Engineer: The target is a rhodanese-related sulfurtransferase from Actinomycetes, with this sequence: MTARIGRDELKAAIDAGTVTVVDALGGEYYAKQHLPGAVPLVAADVDAQAPALLPDRGAAIVTYCSNPACPNSGQVADRLTALGYTHVRKYREGIEDWVSAGLPTESA

The starting minibinder is: EIVKYDFGDFSLYVTDDGDLYYSPDDDPVYYRVKWFEVEYNGETYRIDAKDTSKEDLEEALAFLQKKYGKFEMSKVEVD

This is the structural model for those sequences.
Amino acid sequence: MTARIGRDELKAAIDAGTVTVVDALGGEYYAKQHLPGAVPLVAADVDAQAPALLPDRGAAIVTYCSNPACPNSGQVADRLTALGYTHVRKYREGIEDWVSAGLPTESA
Amino acid sequence: EIVKYDFGDFSLYVTDDGDLYYSPDDDPVYYRVKWFEVEYNGETYRIDAKDTSKEDLEEALAFLQKKYGKFEMSKVEVD
């Protein structure tokens, strides 16, 4: 089972530059609002795009989506793990939780 | 062990094996759910029991129950 990470730990890892953050929503949602430095990767595209977007299979990776009703972060995390990524975690509370805490976001 | 999530007009059940069952409140029969769709904040989420871990499924259902207490599945497919 893919491990989880909470908001405060994720913020610390982003600030420290020790994690790659994956936005499992992509598209217009990513363009309008995403976590700092996040790269977009939806479940349907993982097999084709992960080698180029996430070249280091040993890197610390965190996936997220909107909120706990959104299955996307777990789906991307599970697919990455199946491809050999060894340090994948999911931020299940998602960007809704991040924004509710007043944390900064980016837009494309 | 089976965890029940009551949504008024129907209930959803998650088993220890991560299977999802649907029971309309006016029907004593339980249907094994393959997937369902729910609309939340103008977004449609499709939750597929085969592609969603037990833990993620339970978190999704607990979140929906807490936020709304009652919601409509926009679509559902059963076995």

Every structure and every effect on binding discussed here is a computational prediction, not a measurement.

Does combining binder swaps Y45L and I47M in strand 5 with A60M and K67E in helix 1 compromise recognition of the target?

Analyst: Yes, predicted recognition is compromised. In the starting design, binder Y45, I47 and A60 rest against target loop residues C70, P71 and A69, respectively, and binder K67 forms a salt bridge with target E96. The mutant has no reliable bound structure. Reshaping that packing and turning a negative charge toward E96 could both hurt, but their effects can't be separated. The starting design remains the current lead.

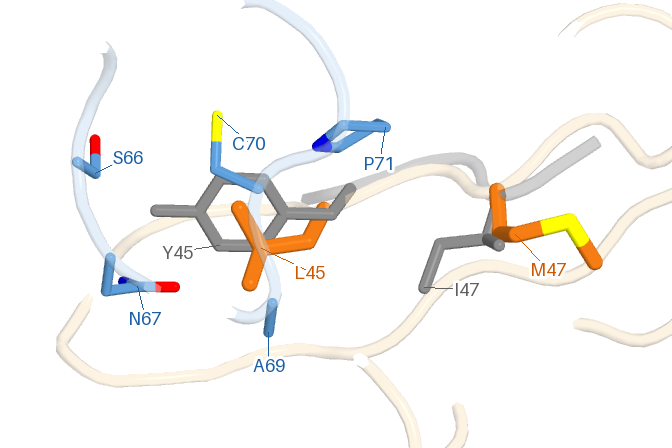
Binder swaps Y45L and I47M near target N67, A69, C70 and P71, with old side chains in gray, new ones in orange and target residues in blue. The close-ups each come from a single predicted structure, whose polar contacts are dashed; the description keeps to bonds found in a majority of the models.

Engineer: Does the mutant with T52S in a loop and E55R in the helix lose affinity?

Analyst: Yes, it is predicted to lose affinity, so neither swap is kept. Binder T52 only grazes target P71 and Q75, whereas binder E55 lies against target R4 and forms a salt bridge with it. The mutant's placement is uncertain, but facing one arginine with another is a plausible cause.

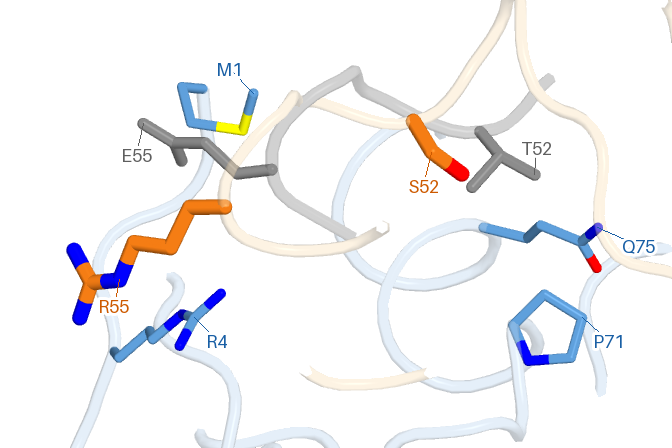
Binder swaps E55R and T52S, with target M1, R4, P71 and Q75.

Engineer: Is E43K in strand 5, together with Q65E in the helix, favourable or unfavourable for binding?

Analyst: Neither; it looks neutral in the prediction. Binder E43 leans on target Y29 and hydrogen-bonds to it. Lysine keeps the packing and bonds to target S66 instead, suggesting that either charge can fit here. Binder position 65 has no lasting target contact before or after. The current lead stays.

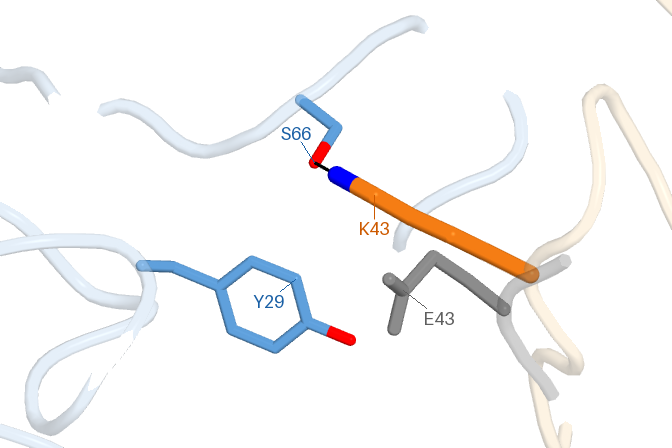
Binder swap E43K beside target Y29 and S66.

Engineer: Do E43Q, the loop swap D51R and the helix swap D56S make the binder less effective?

Analyst: Yes, it is predicted to bind less effectively, and the swaps are dropped. Binder D56 forms salt bridges with target K90 and R92, which neutral serine cannot do. That may explain the loss, though the other swaps alter the residue against target Y29 and add a positive charge near target Q75. The new contacts are too uncertain to read.

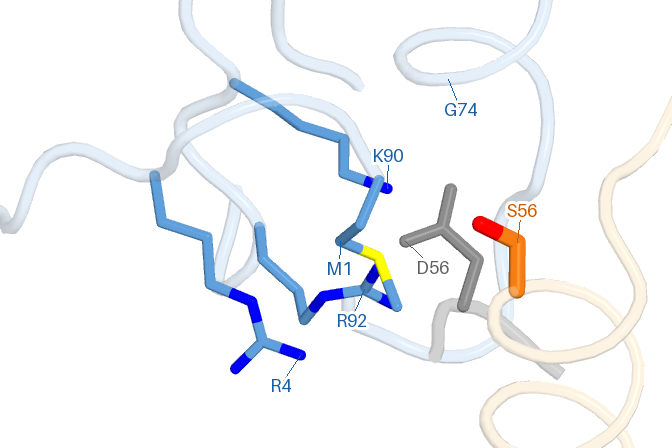
Binder swap D56S, with target R4, G74, K90 and R92.

Engineer: Would a mutant with Y45E in strand 5 and D56L, E59M and F63Y in the helix be preferred over the current lead?

Analyst: No, the current lead is predicted to bind better and is retained. The swaps remove the acids that pair with target R4, K90 and R92, replace the ring against target C70 with a charge, and add a hydroxyl to the ring covering target N67, P68 and A69. Any of these could contribute, and no trustworthy binding arrangement emerges to distinguish them.

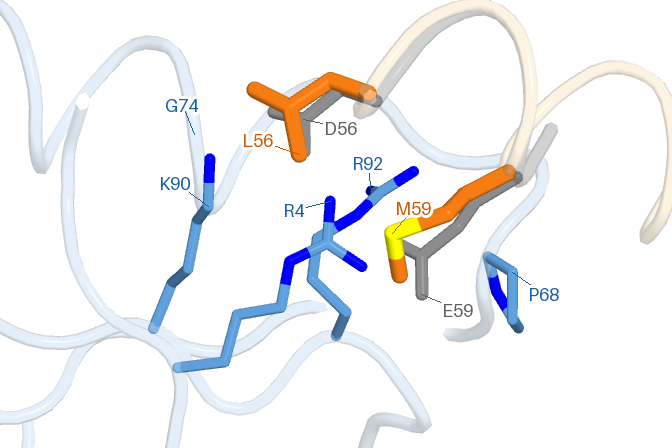
Binder swaps D56L and E59M laid onto the earlier design's pose, with target R4, P68, K90 and R92.

Engineer: If the binder carried the loop swaps N41D and T52S, plus Y45F and D56E, would binding get stronger?

Analyst: No, it is expected to weaken instead, so none is carried forward. Binder N41 brushes target E96, where aspartate might be repelled. D56E keeps its charge, but the extra length might misalign the salt bridges to target K90 and R92. Y45F removes a hydroxyl and T52S a methyl group. With the mutant's position unresolved, the cause stays open.

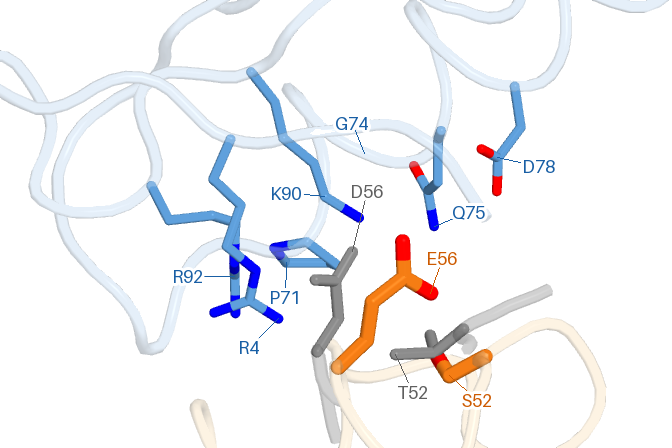
Binder swaps D56E and T52S laid onto the earlier design's pose, with target P71, Q75, K90 and R92.

Engineer: Does E59D alone, in the helix, compromise recognition?

Analyst: No, predicted recognition improves. Binder E59 forms salt bridges with target R4 and R92, but also sits near the like charge of target E93. The shorter aspartate keeps only the R4 bridge and is no longer close to E93. Elsewhere, binder Y45 gains a hydrogen bond to target N67 and packing against target A69, while binder A60 loses its packing there. Less repulsion and a better seated tyrosine probably outweigh the losses. This mutant becomes the current lead.

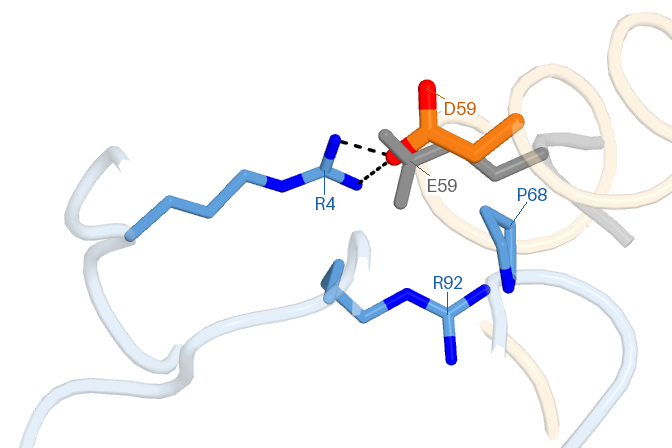
Binder swap E59D, with target R4, P68 and R92.

Engineer: Does the D56W mutant, also in the helix, lose affinity?

Analyst: Yes, predicted affinity falls sharply. In the current lead, binder D56 pairs with target R4, K90 and R92, and its backbone hydrogen-bonds to R92. The mutant cannot be placed with confidence. Since this is the only swap, the likely lesson is that this basic cluster suits a small acid far better than a bulky, uncharged ring. D56 stays.

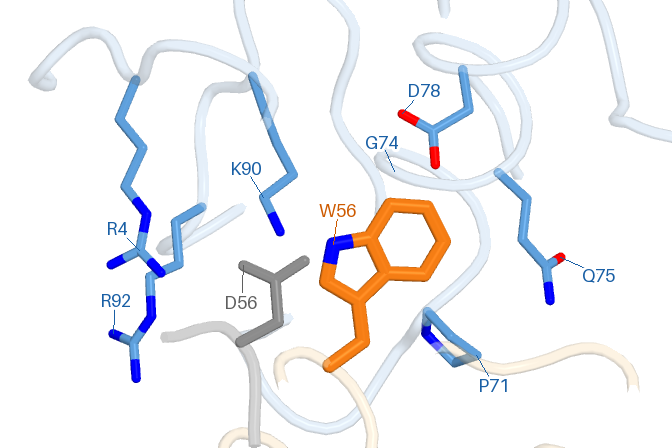
Binder swap D56W among target R4, P71, G74, K90 and R92.

Engineer: Is L64M, further along the helix, favourable or unfavourable?

Analyst: Unfavourable for predicted binding, so leucine stays. Both side chains touch target A69. In the mutant, binder A60 regains its packing against A69 while binder Y45 loses its own. Flexible methionine may support the tyrosine's position less well than branched leucine does.

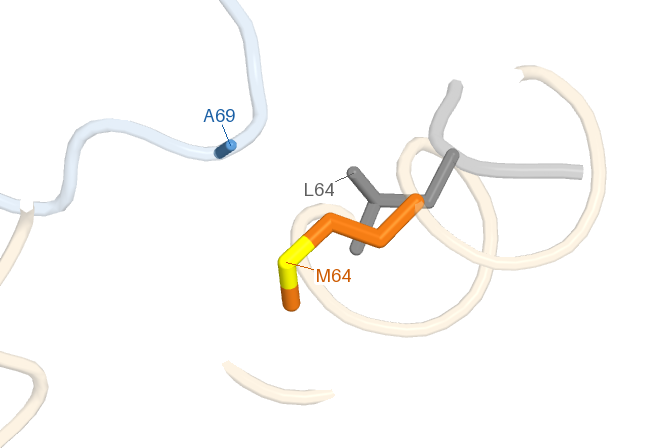
Binder swap L64M beside target A69.

Engineer: Do Y5F in strand 1, L12F in strand 2 and D17E in a loop render the binder less effective?

Analyst: No, it is modelled as more effective, and all three enter the current lead. None of these positions holds a steady target contact before or after. Elsewhere, binder Y45 gains packing against target N67 and P71, and binder E43 moves its hydrogen bond from target Y29 to S66. The swaps may adjust how the binder's sheet sits, but the contacts don't reveal how, or which swap matters.

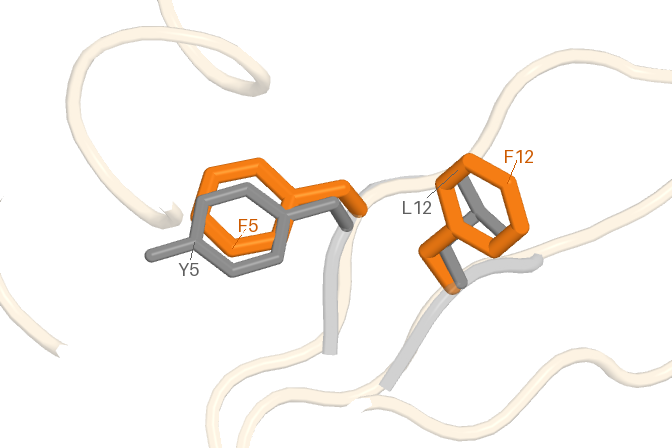
Binder swaps Y5F and L12F, with no target residue close enough to draw.

Engineer: Would Y45F and I47M in strand 5, with E55P and A60L in the helix, be preferred over the current lead?

Analyst: No, the current lead is predicted to bind far better, and it stays. Binder Y45 now hydrogen-bonds to target N67, and phenylalanine lacks its hydroxyl. Proline could disturb the backbone bond from binder E55 to target R4. Binder I47 and A60 only skim the target loop around A69, where leucine might crowd the fit. The mutant yields no dependable complex, so these remain possibilities.

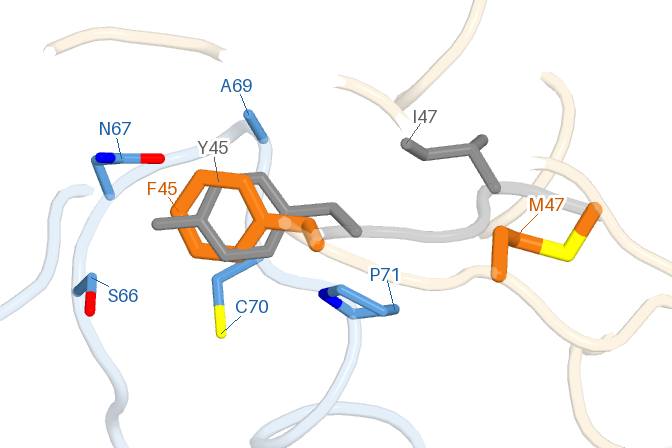
Binder swaps Y45F and I47M, with target S66, N67, A69, C70 and P71.

Engineer: If the binder carried E43M in strand 5, D51E in a loop, and L57I and E58I in the helix, would binding get stronger?

Analyst: Yes, it is predicted to get stronger. Binder M43 still lies against target Y29, though the hydrogen bond to target S66 goes. Binder E51 just reaches target Q75, while positions 57 and 58 remain without steady contact. Binder D59 gains a salt bridge to target R92, binder Y45 trades packing against target N67 and P71 for S66, and binder S53 loses its contact with target M1. Methionine plausibly suits the aromatic ring, but no swap can be credited alone. All four join the current lead.

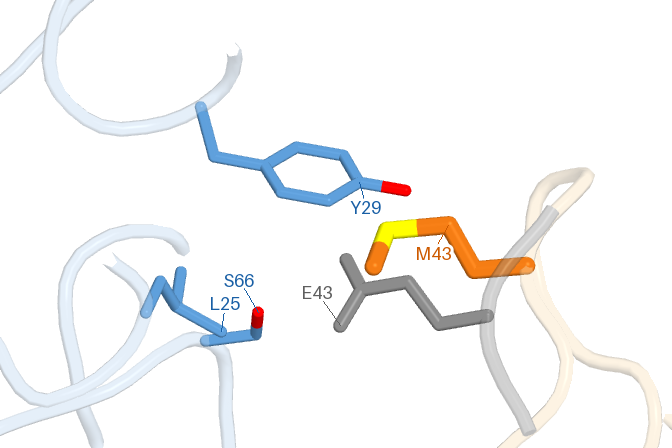
Binder swap E43M, with target L25, Y29 and S66.

Engineer: Does A49P in a loop, with E72K in strand 6, compromise recognition?

Analyst: No, computed recognition improves, and both are carried forward. Neither position steadily touches the target before or after, but binder I47 now settles against target P71, and the backbone of binder E51 hydrogen-bonds to target Q75. Proline may stiffen the loop between those binder residues in a useful shape, although the charge reversal could also contribute.

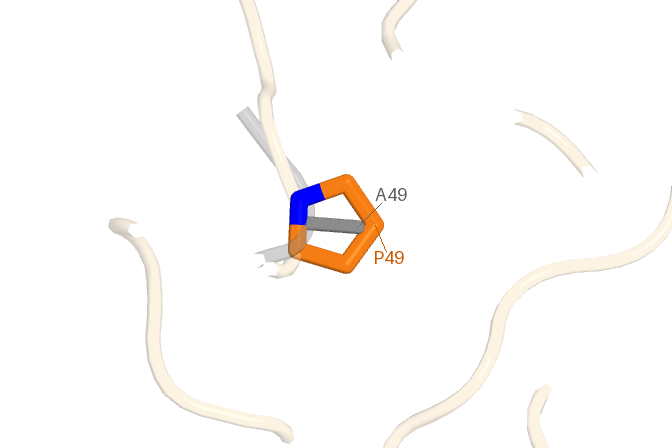
Binder swap A49P, with no target residue near enough to show.

Engineer: Does the mutant with loop swaps N41K and E51Q, plus M43W in strand 5, lose affinity?

Analyst: Yes, affinity is lost in the prediction, so the current lead stands. Binder K41 turns a glancing contact with target E96 into a salt bridge, binder W43 still meets target Y29, and binder Q51 keeps the backbone bond to target Q75. However, binder I47 comes away from target P71. Bulky tryptophan might displace the strand, but the contacts don't settle the cause.

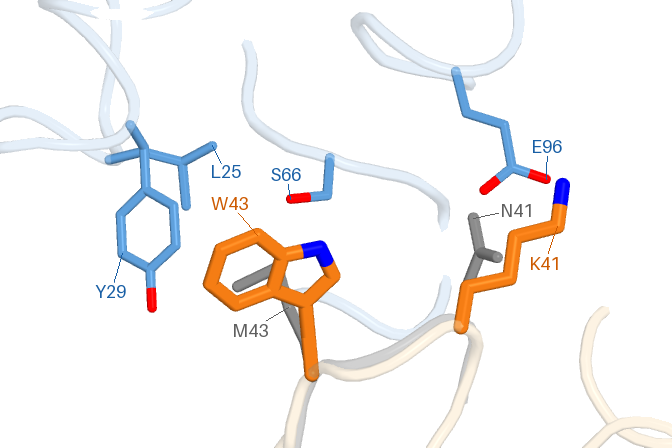
Binder swaps M43W and N41K, with target L25, Y29, S66 and E96.

Engineer: Is T52Y in a loop, with D56Q in the helix, favourable or unfavourable?

Analyst: Strongly unfavourable for predicted binding, and neither is kept. Both new side chains press against target P71, with binder Y52 hydrogen-bonding to the target backbone at A69 and binder Q56 doing so at P71. But the salt bridges to target R4, K90 and R92 from position 56 disappear, and binder Y40, Y45 and I47 lose packing against target N67, S66 and P71, respectively. The new neutral contacts apparently cannot make up for those losses.

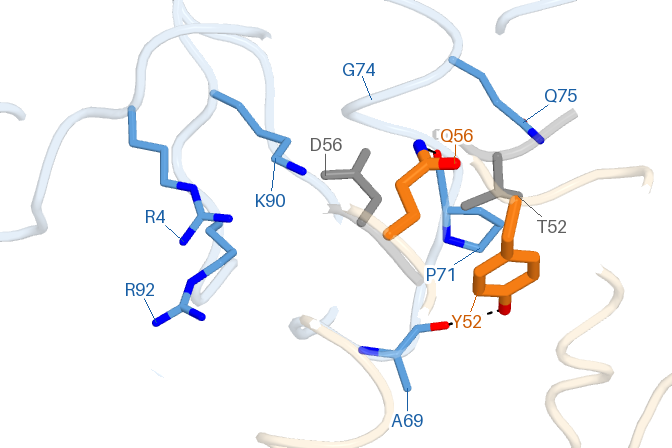
Binder swaps D56Q and T52Y, with target R4, A69, P71, K90 and R92.

Engineer: Does Y40N in strand 4 make the binder less effective?

Analyst: Yes, it is predicted to be far less effective, so tyrosine stays. Binder Y40 lies against target N67 and E96 and hydrogen-bonds to E96, whereas asparagine hardly reaches either. A polar group alone seems insufficient without the ring's length and surface.

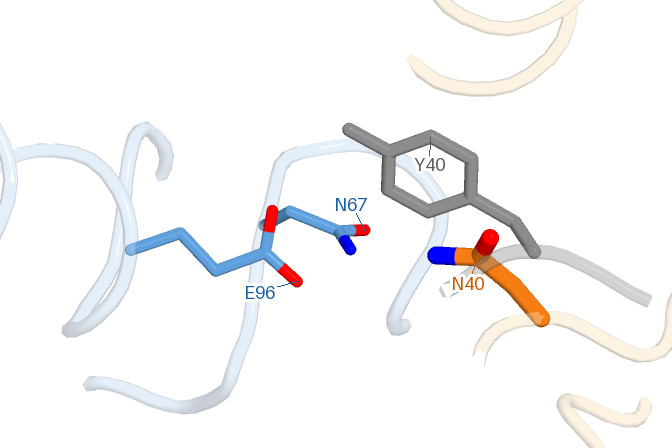
Binder swap Y40N beside target N67 and E96.

Engineer: Which design is best overall?

Analyst: The current lead, carrying Y5F, L12F, D17E, E43M, A49P, D51E, L57I, E58I, E59D and E72K. It is predicted to bind far better than the start, with a confidently modelled interface. Its sequence is: EIVKFDFGDFSFYVTDEGDLYYSPDDDPVYYRVKWFEVEYNGMTYRIDPKETSKEDIIDALAFLQKKYGKFKMSKVEVD

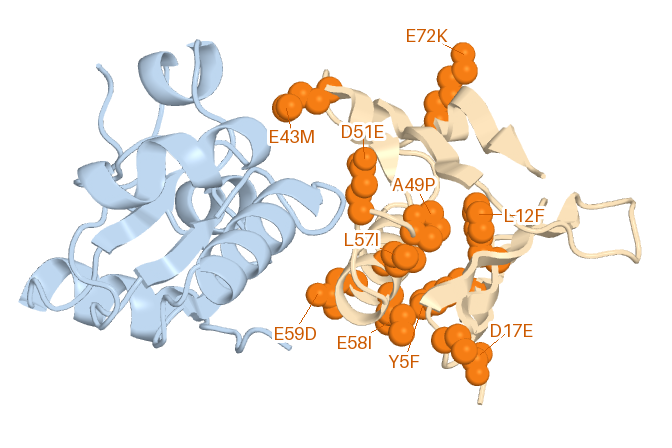
The whole final complex, with the target pale blue, the binder pale orange and side chains that differ from the start as orange spheres.

Engineer: What does this target want from a binder?

Analyst: The predictions favour an acidic helix face, binder E55, D56 and D59, against target R4, K90 and R92. Aspartate does better than glutamate at 59, and every mutant replacing D56 fares worse, though only tryptophan is tested alone.

They also favour aromatic and nonpolar side chains along the target loop from S66 to P71. Binder Y40 spans target N67 and E96, binder Y45 covers target S66, A69 and C70 while bonding to N67, binder F63 covers target N67 to A69, and binder I47 meets target P71. Alongside these, binder M43 rests on target Y29 and the backbone of binder E51 bonds to target Q75. Swaps outside the interface can help too, perhaps by positioning these residues.

The predictions argue against a bulky neutral residue at binder position 56, a short one at 40 and methionine at 64. Less certainly, because the swaps come in groups, they discourage replacing binder Y45 or E55, or adding new contacts at the expense of the existing packing and salt bridges.